# Mutations in a nanobody directed at a Corynebacterium transcriptional regulator

The starting design was a 120-residue nanobody (VHH) that sat, mainly through CDR2, against helices and a short loop of its target, a transcriptional regulator from Corynebacterium.

Target sequence: MSRNHTREKFRKVRIDPGVIDQACTNLGLGDDKLGAKLRRSQTTIRQWRKGDTVPTASDLVRLQFLTGRPYSTMLICEDGGDDTDQVA

Starting design: QVQLQESGGGLVQPGGSLRLSCAASGSISSSYLMGWYRQTPGNQRELVATINSPGLIYYADSLKGRFTISRENAENTVYLQMNSLKPEDTAIYYCKYVRNWSDTDDAAYWGQGTQVTVSS

Predicted complex (target, then binder):
Amino acid sequence: MSRNHTREKFRKVRIDPGVIDQACTNLGLGDDKLGAKLRRSQTTIRQWRKGDTVPTASDLVRLQFLTGRPYSTMLICEDGGDDTDQVA
Amino acid sequence: QVQLQESGGGLVQPGGSLRLSCAASGSISSSYLMGWYRQTPGNQRELVATINSPGLIYYADSLKGRFTISRENAENTVYLQMNSLKPEDTAIYYCKYVRNWSDTDDAAYWGQGTQVTVSS
Repeated sequence: MSRNHTREKFRKVRIDPGVIDQACTNLGLGDDKLGAKLRRSQTTIRQWRKGDTVPTASDLVRLQFLTGRPYSTMLICEDGGDDTDQVA
Repeated sequence: QVQLQESGGGLVQPGGSLRLSCAASGSISSSYLMGWYRQTPGNQRELVATINSPGLIYYADSLKGRFTISRENAENTVYLQMNSLKPEDTAIYYCKYVRNWSDTDDAAYWGQGTQVTVSS
């Protein structure tokens, strides 16, 4: 028997805000213009930076295209670690 | 279905330079990420630099611009120019190719590695 239920402990994932910084630097854009390029609001970009929300897989593909950064470096996982890890 | 051929490693004195090459052949996607990793005994492979199909480049923060990744247009060959080499740069350097987003690194292709040794 298997279920498609997941344990919350391994779902505390956030984008490394350095990914967003790199995309902005590469394009010469701020968060609002980056958001427009990704078809996301500036609020969404700021929420990503804060770790309030996580980019979708499609967002990460676009960010890889804009940064050249490996996908494996884009997300910070809080598995087995202290919950005090924070953005930046 | 992808083969990576690395070259350019060797022994060099501190302060010297080496240029590594990685030629990719086989079923090469129009959408890929290629790059260089390095490994010392007992440690995981460490990211050095990557370049994607559009030519955007990422460097690991620890390398501070002594290394430059580049690509030959239309040849699917990437280079790593390593300048001002230090003994700490001694490692096996691996080329990596990933053709798309995947569930795991099992979709990645690795070269066999080329040894870089920096010793006085």

All structures and outcomes here were computed rather than measured, and real binding may differ. Residues are numbered sequentially along each chain, not by an antibody scheme.

The nanobody's Asn52 hydrogen-bonded to the target backbone at Gln64 and Phe65, and its Thr50 did so at Gly68. Binder residues Leu33, Leu47, Thr50 and Tyr58 gathered around Pro70 in the target's loop. Nearby, the binder's Pro54 lay against target Phe65, and its Leu56 against target Asn26, Leu66 and Thr67. Each candidate was made from, and compared with, the best design so far, called the incumbent. All mutations were in the nanobody.

1. The first candidate combined L33A in CDR1 with I51V, L56I and I57L in CDR2. Leu33 had touched target Gln64, Gly68 and Pro70, and Leu56 the patch around target Leu66. Ile57 had grazed target Gln22 and Thr67, while Ile51 had no lasting contact. The set was predicted to diminish binding greatly, and the nanobody could not be placed reliably. Lost packing at position 33 may have contributed, but no mutation was isolated.

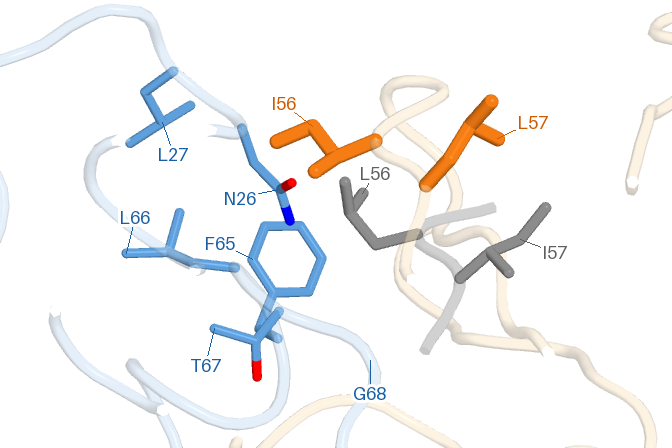
L56I and I57L are shown near target Asn26, Leu66 and Thr67, with old side chains in gray, new ones in orange and target residues in blue. Here and below, any dashes link polar atoms that lie close in one sampled model; the text follows the consensus of the predictions, so the two can differ.

2. Y58D replaced the CDR2 tyrosine that had rested on target Arg69 and Pro70. Predicted binding diminished sharply, and no dependable arrangement emerged. Aspartate can pair with arginine, but its charge apparently could not substitute for a broad ring lying against the loop.

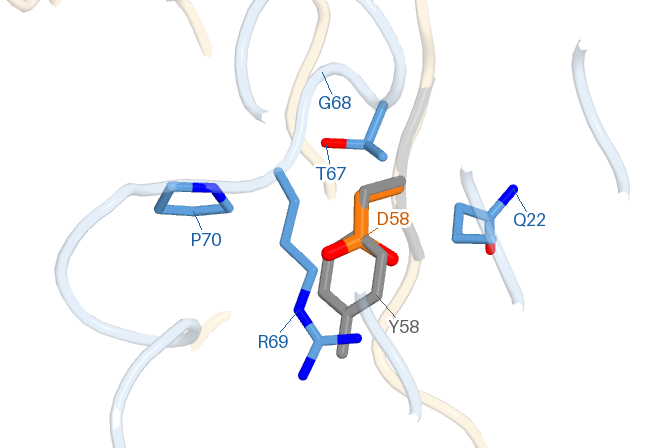
Y58D is overlaid on the incumbent's pose beside target Arg69 and Pro70.

3. N52A, L56E and Y58F came with R99D in CDR3. Asn52 had bonded to the target backbone, Leu56 had covered the target's Leu66 patch, and Tyr58 had lain along its loop; Arg99 had no regular partner. Together they were predicted to diminish binding severely. The complex became uncertain, perhaps because hydrogen bonds were removed while a charge entered a packing site.

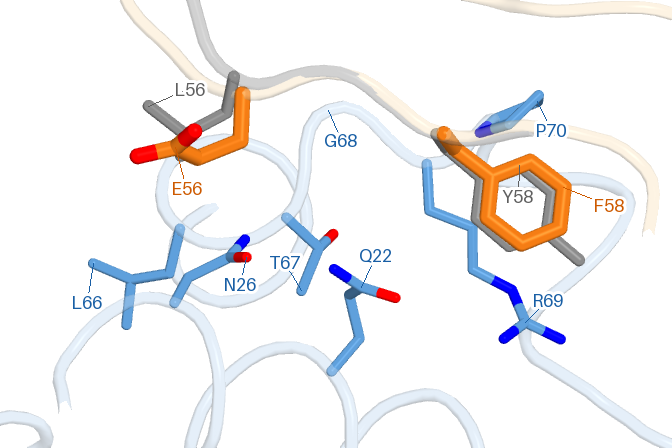
L56E and Y58F are superimposed on the incumbent's pose near target Asn26, Leu66, Arg69 and Pro70.

4. N52A alone shortened the residue that had bonded to the backbone of target Gln64 and Phe65 and touched Gly68. Computed binding was greatly diminished, with no trustworthy placement. Backbone carbonyls near the end of a helix often lack partners, and an asparagine amide can satisfy them where a methyl group cannot. That loss probably explained the result.

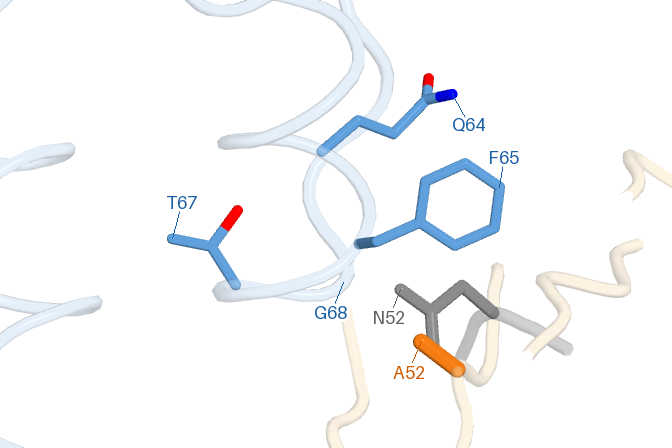
N52A is shown beside target Gln64, Phe65 and Gly68.

5. N52H put an imidazole at the same site, opposite target Gln64 and Phe65. It was predicted to diminish binding steeply, and the docking was unresolved. Histidine can form hydrogen bonds, so the site seemed to require the size and geometry of asparagine as well as its polarity.

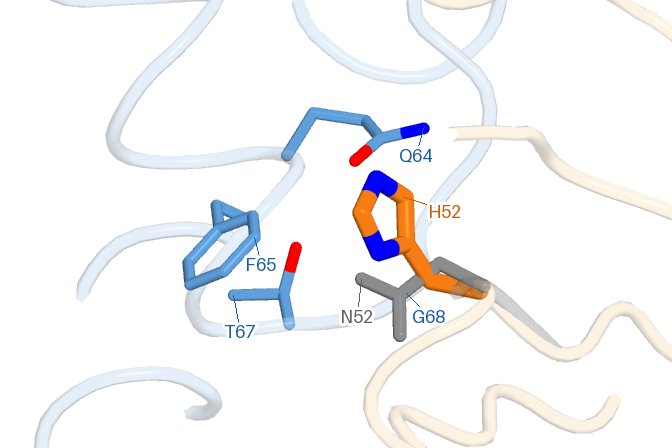
N52H is laid over the incumbent's pose at target Gln64, Phe65 and Gly68.

6. This candidate carried I51R, L56H, Y58N and, in CDR3, W101P. Leu56 and Tyr58 had packed around target Leu66 and Pro70 respectively, Trp101 had brushed target Val61, and Ile51 had no consistent contact. The combination strongly diminished expected binding and yielded no credible complex. Making both packing residues more polar was a plausible cause, although arginine or proline could also have distorted the binder's loops.

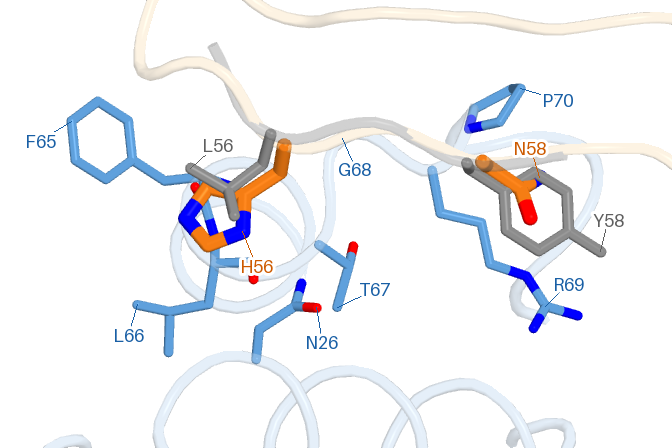
Y58N and L56H are overlaid on the incumbent's pose near target Leu66, Thr67, Arg69 and Pro70.

7. I28T and S31I in CDR1 accompanied N52R and G55D in CDR2. Of the old residues, only Asn52 had steadily engaged the target, at Gln64, Phe65 and Gly68. Binding was predicted to diminish greatly, and new contacts could not be assigned. Replacing Asn52 may have sufficed, given the single mutations there.

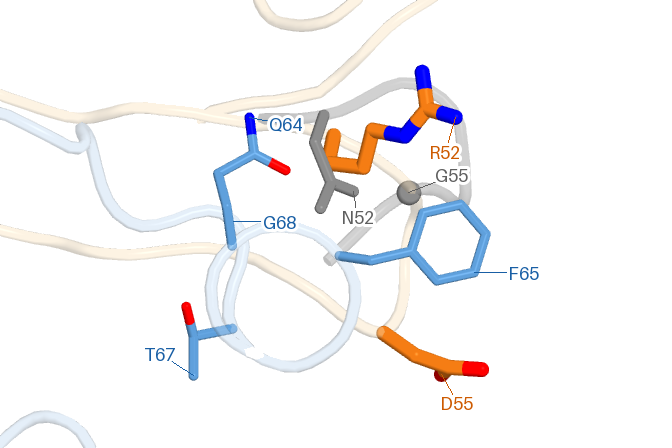
N52R and G55D are placed on the incumbent's pose by target Gln64, Phe65 and Gly68.

8. N100S shortened a CDR3 residue that had only skimmed target Tyr71. The mutation was predicted to boost binding, and this candidate became the incumbent. Ser100 hydrogen-bonded to Tyr71 through its own backbone, so the smaller side chain may have acted indirectly, by letting CDR3 settle against the target.

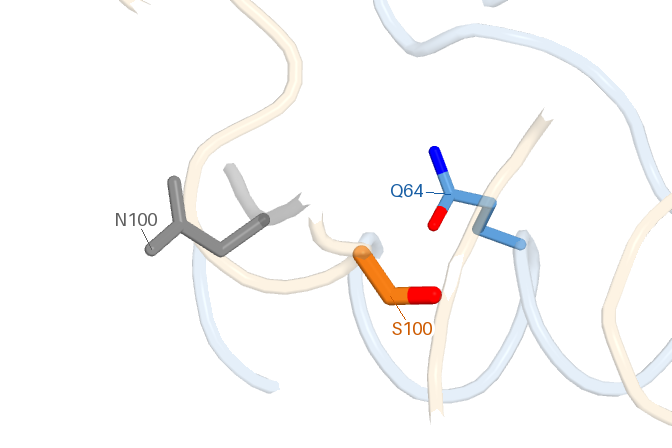
N100S is shown with target Gln64.

9. S31I, L56N and I57T were combined with the reversion S100N. Ser31 had no stable contact and Leu56 had covered the target's Leu66 patch, while the backbones of Ile57 and Ser100 had bonded to target Gln22 and Tyr71 respectively. Modelled binding diminished. Asn56 stayed against target Leu66 and Thr67 and bonded to the Phe65 backbone, but lost Asn26. Thr57 gave up the bond to target Gln22, Ile31 grazed target Phe65, and Asn52 gained a bond to target Gln64. The new polar contacts seemingly did not repay the losses. Asn100 kept the backbone bond to target Tyr71, which therefore did not require serine.

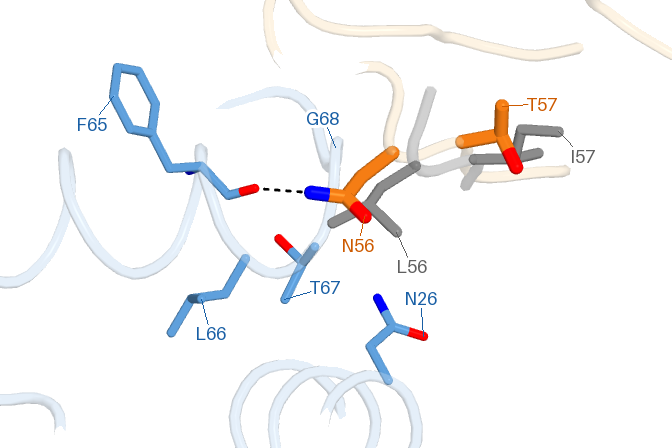
L56N and I57T appear beside target Asn26, Phe65, Leu66 and Thr67.

10. T50D altered the CDR2 threonine that had bonded to the backbone of target Gly68 and leaned on Pro70. It was predicted to diminish binding heavily, leaving the orientation in doubt. A charged aspartate lacks both the hydroxyl donor and the methyl group of threonine, and was probably costly to bury here.

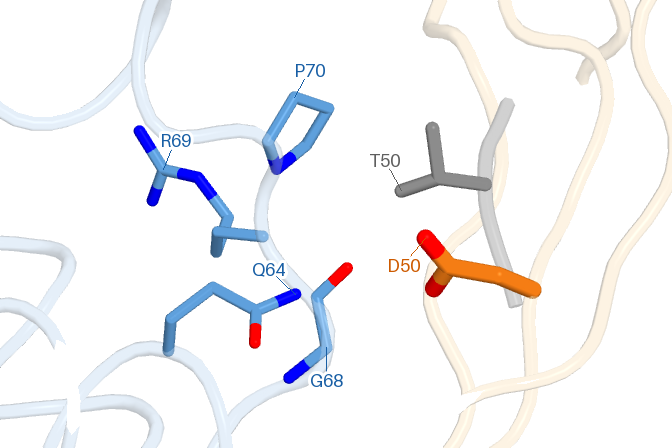
T50D is shown next to target Gly68, Arg69 and Pro70.

11. L33F enlarged the CDR1 leucine that had fitted against target Gly68 and Pro70. Predicted binding diminished by a wide margin, and no clear binding mode remained. The ring may have crowded the target's loop in this incumbent.

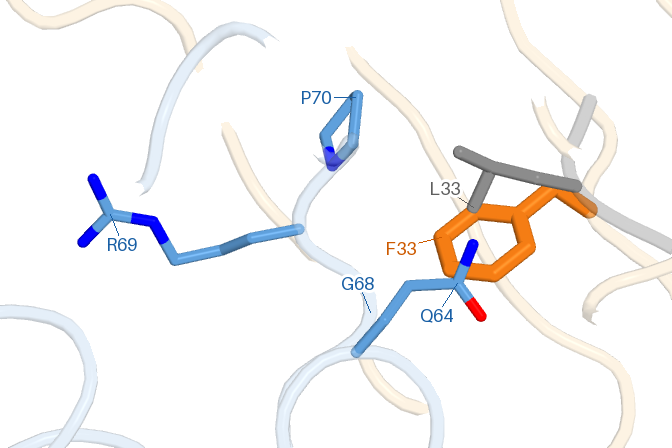
L33F is shown facing target Gln64, Gly68 and Pro70.

12. S31I, P54R, L56F and T104S were introduced together. Pro54 had touched target Phe65, and Leu56 target Asn26, Leu66 and Thr67; Ser31 and the CDR3 residue Thr104 had no persistent partners. The set was predicted to boost binding, and all four mutations were carried forward. Arg54 and Phe56 kept their predecessors' contacts, Ile31 lightly met target Phe65, and Ser104 remained unengaged. Fuller coverage of the Leu66 patch by an aromatic ring was a reasonable explanation, though the credit could not be apportioned.

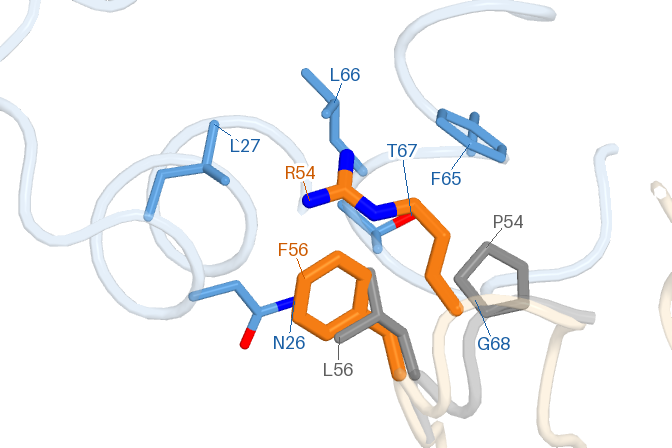
L56F and P54R are shown against target Asn26, Phe65, Leu66 and Thr67.

13. The next candidate bore L33F, R54Q, I57M and Y58F. Leu33 had contacted target Gln64, Gly68 and Pro70, and Arg54 target Phe65. The Ile57 backbone had bonded to target Gln22, and Tyr58 had spanned target Arg69, Pro70 and Thr73. These mutations diminished computed binding. Phe33 retained only Pro70, whereas the other three positions kept their partners, which pointed tentatively to position 33. The contacts did not explain why the loss was milder than with L33F alone.

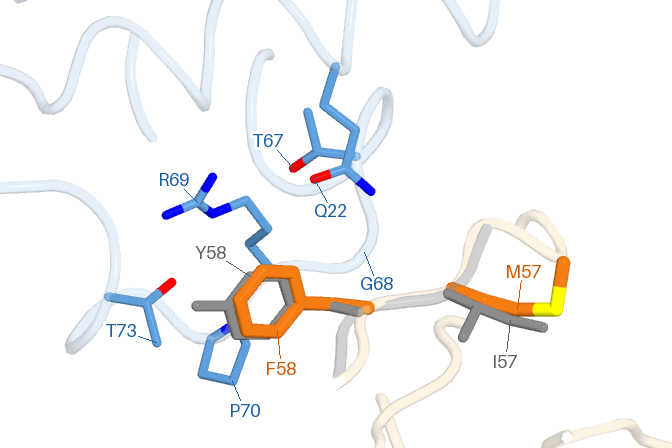
Y58F and I57M appear near target Gln22, Arg69, Pro70 and Thr73.

14. R54P, F56D, Y58F and W101S were made at once. The first three positions had packed around target Phe65, Leu66 and Pro70 respectively, and Trp101 had just reached target Val61 and Tyr71. Binding was expected to diminish drastically, and no convincing complex formed. A carboxylate in place of the Phe56 ring was a likely, though unproven, contributor.

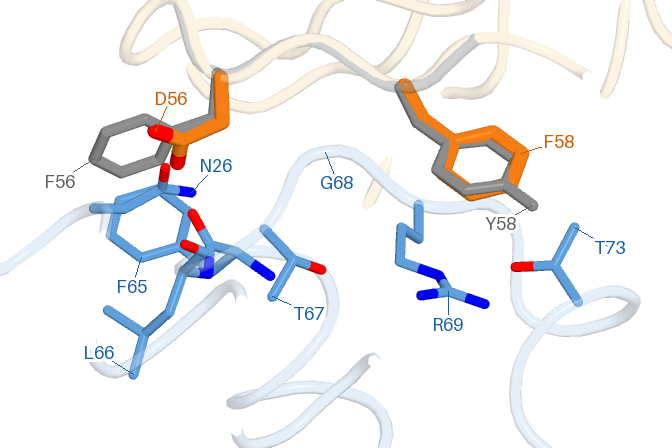
Y58F and F56D are superimposed on the incumbent's pose near target Asn26, Leu66, Arg69 and Thr73.

15. F56T changed only the ring that had covered target Asn26, Leu66 and Thr67. On its own it was predicted to diminish binding greatly, and the nanobody's position became unclear. Short, β-branched threonine probably could not reach across the patch as leucine and phenylalanine had, or even partly, as asparagine had.

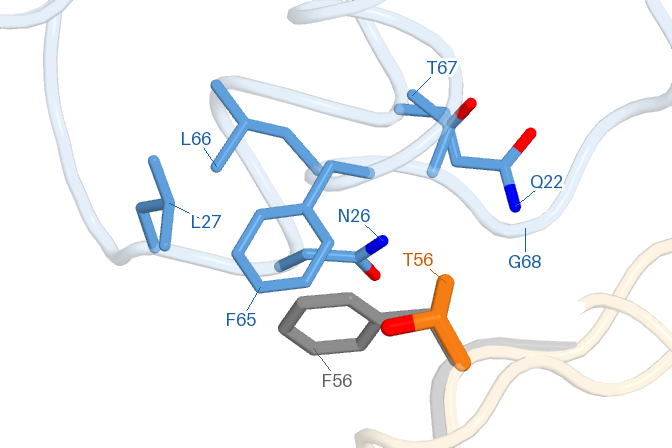
F56T is overlaid on the incumbent's pose at target Asn26, Leu66 and Thr67.

16. I31F, N52M, F56Y and Y58V formed another candidate. Ile31 had brushed target Phe65, Asn52 had bonded to the target backbone, and Phe56 and Tyr58 had lain over the target's Leu66 patch and loop. Modelled binding diminished severely, with no interface reliable enough to read. Losing the amide at 52 and the ring at 58 could account for this, so little was learned about tyrosine at 56.

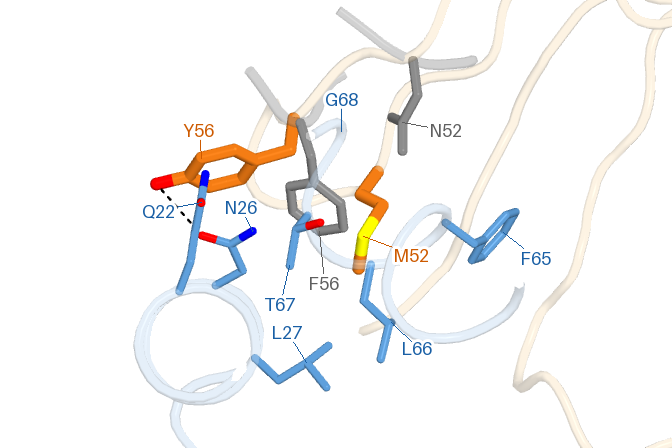
F56Y and N52M are shown near target Asn26, Gln64, Phe65 and Leu66.

17. V98S replaced a CDR3 valine that had no sustained contact with the target. It was predicted to boost binding and was kept in the new incumbent. Ser98 made no sustained contact either, so the interface offered no direct explanation; an effect on the shape of CDR3 was possible.

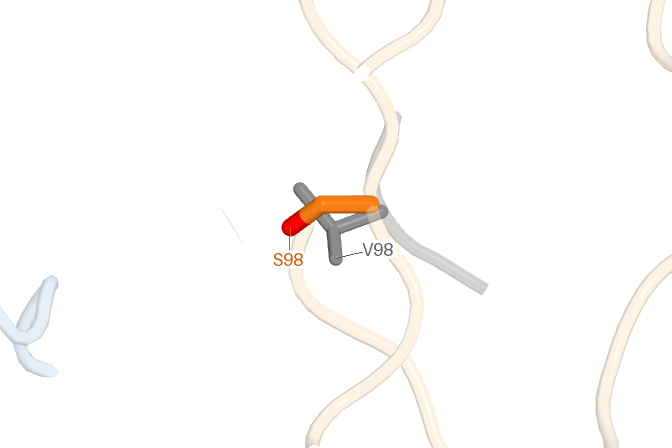
V98S is shown with no target residue close enough to be drawn.

18. I57R exchanged the CDR2 residue whose backbone had bonded to target Gln22. Predicted binding was essentially unchanged, and the incumbent was retained. Arg57 preserved the bond, suggesting that this position contributed chiefly through its main chain.

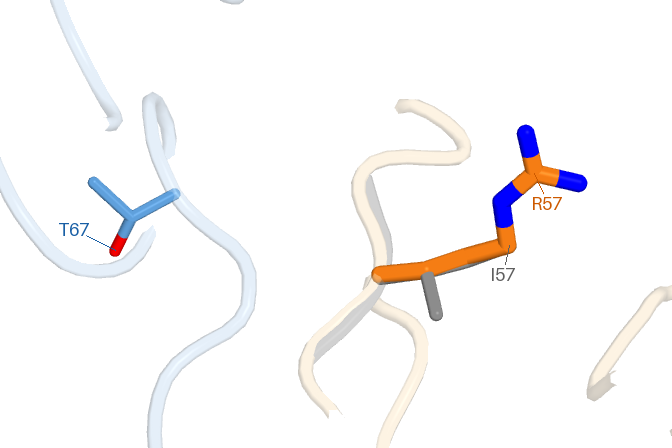
I57R is shown near target Thr67.

The best design overall was candidate 17, whose mutations S31I, P54R, L56F, V98S, N100S and T104S were together predicted to boost binding greatly over the start.

Final design: QVQLQESGGGLVQPGGSLRLSCAASGSISSIYLMGWYRQTPGNQRELVATINSRGFIYYADSLKGRFTISRENAENTVYLQMNSLKPEDTAIYYCKYSRSWSDSDDAAYWGQGTQVTVSS

Its interface was modelled with confidence and preserved the original core. In addition, Ile31 rested on target Phe65, Tyr58 reached target Thr73, and the backbones of Ile57 and Ser100 bonded to target Gln22 and Tyr71. The binder's unmutated Asp103 hydrogen-bonded to target Gln64 and to the backbone of target Tyr71, against which it also packed.

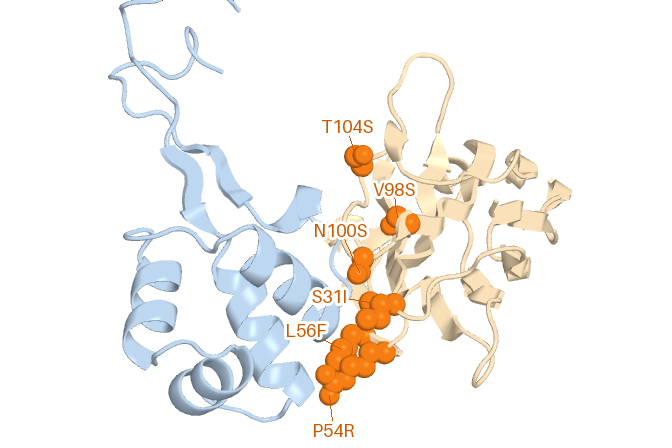
The whole final complex is shown with the target in pale blue, the binder in pale orange and side chains that differ from the start as orange spheres.

Against this target, the predictions favored a binder that satisfied the exposed backbone at Gln64, Phe65 and Gly68 with compact, neutral hydrogen-bonding side chains, here Asn52 and Thr50. Around target Pro70 they favored leucine at binder position 33 and an aromatic ring at 58, alongside Leu47, which was never varied. The target's Asn26, Leu66 and Thr67 patch was best served by a sizeable hydrophobic residue at 56, either leucine or phenylalanine. Serines at 98 and 100 were preferred in CDR3, while positions 54 and 57 could accommodate arginine. The changes the predictions warned against were replacing Asn52, placing aspartate at 50 or 58, enlarging Leu33 to phenylalanine, and shrinking position 56 to threonine.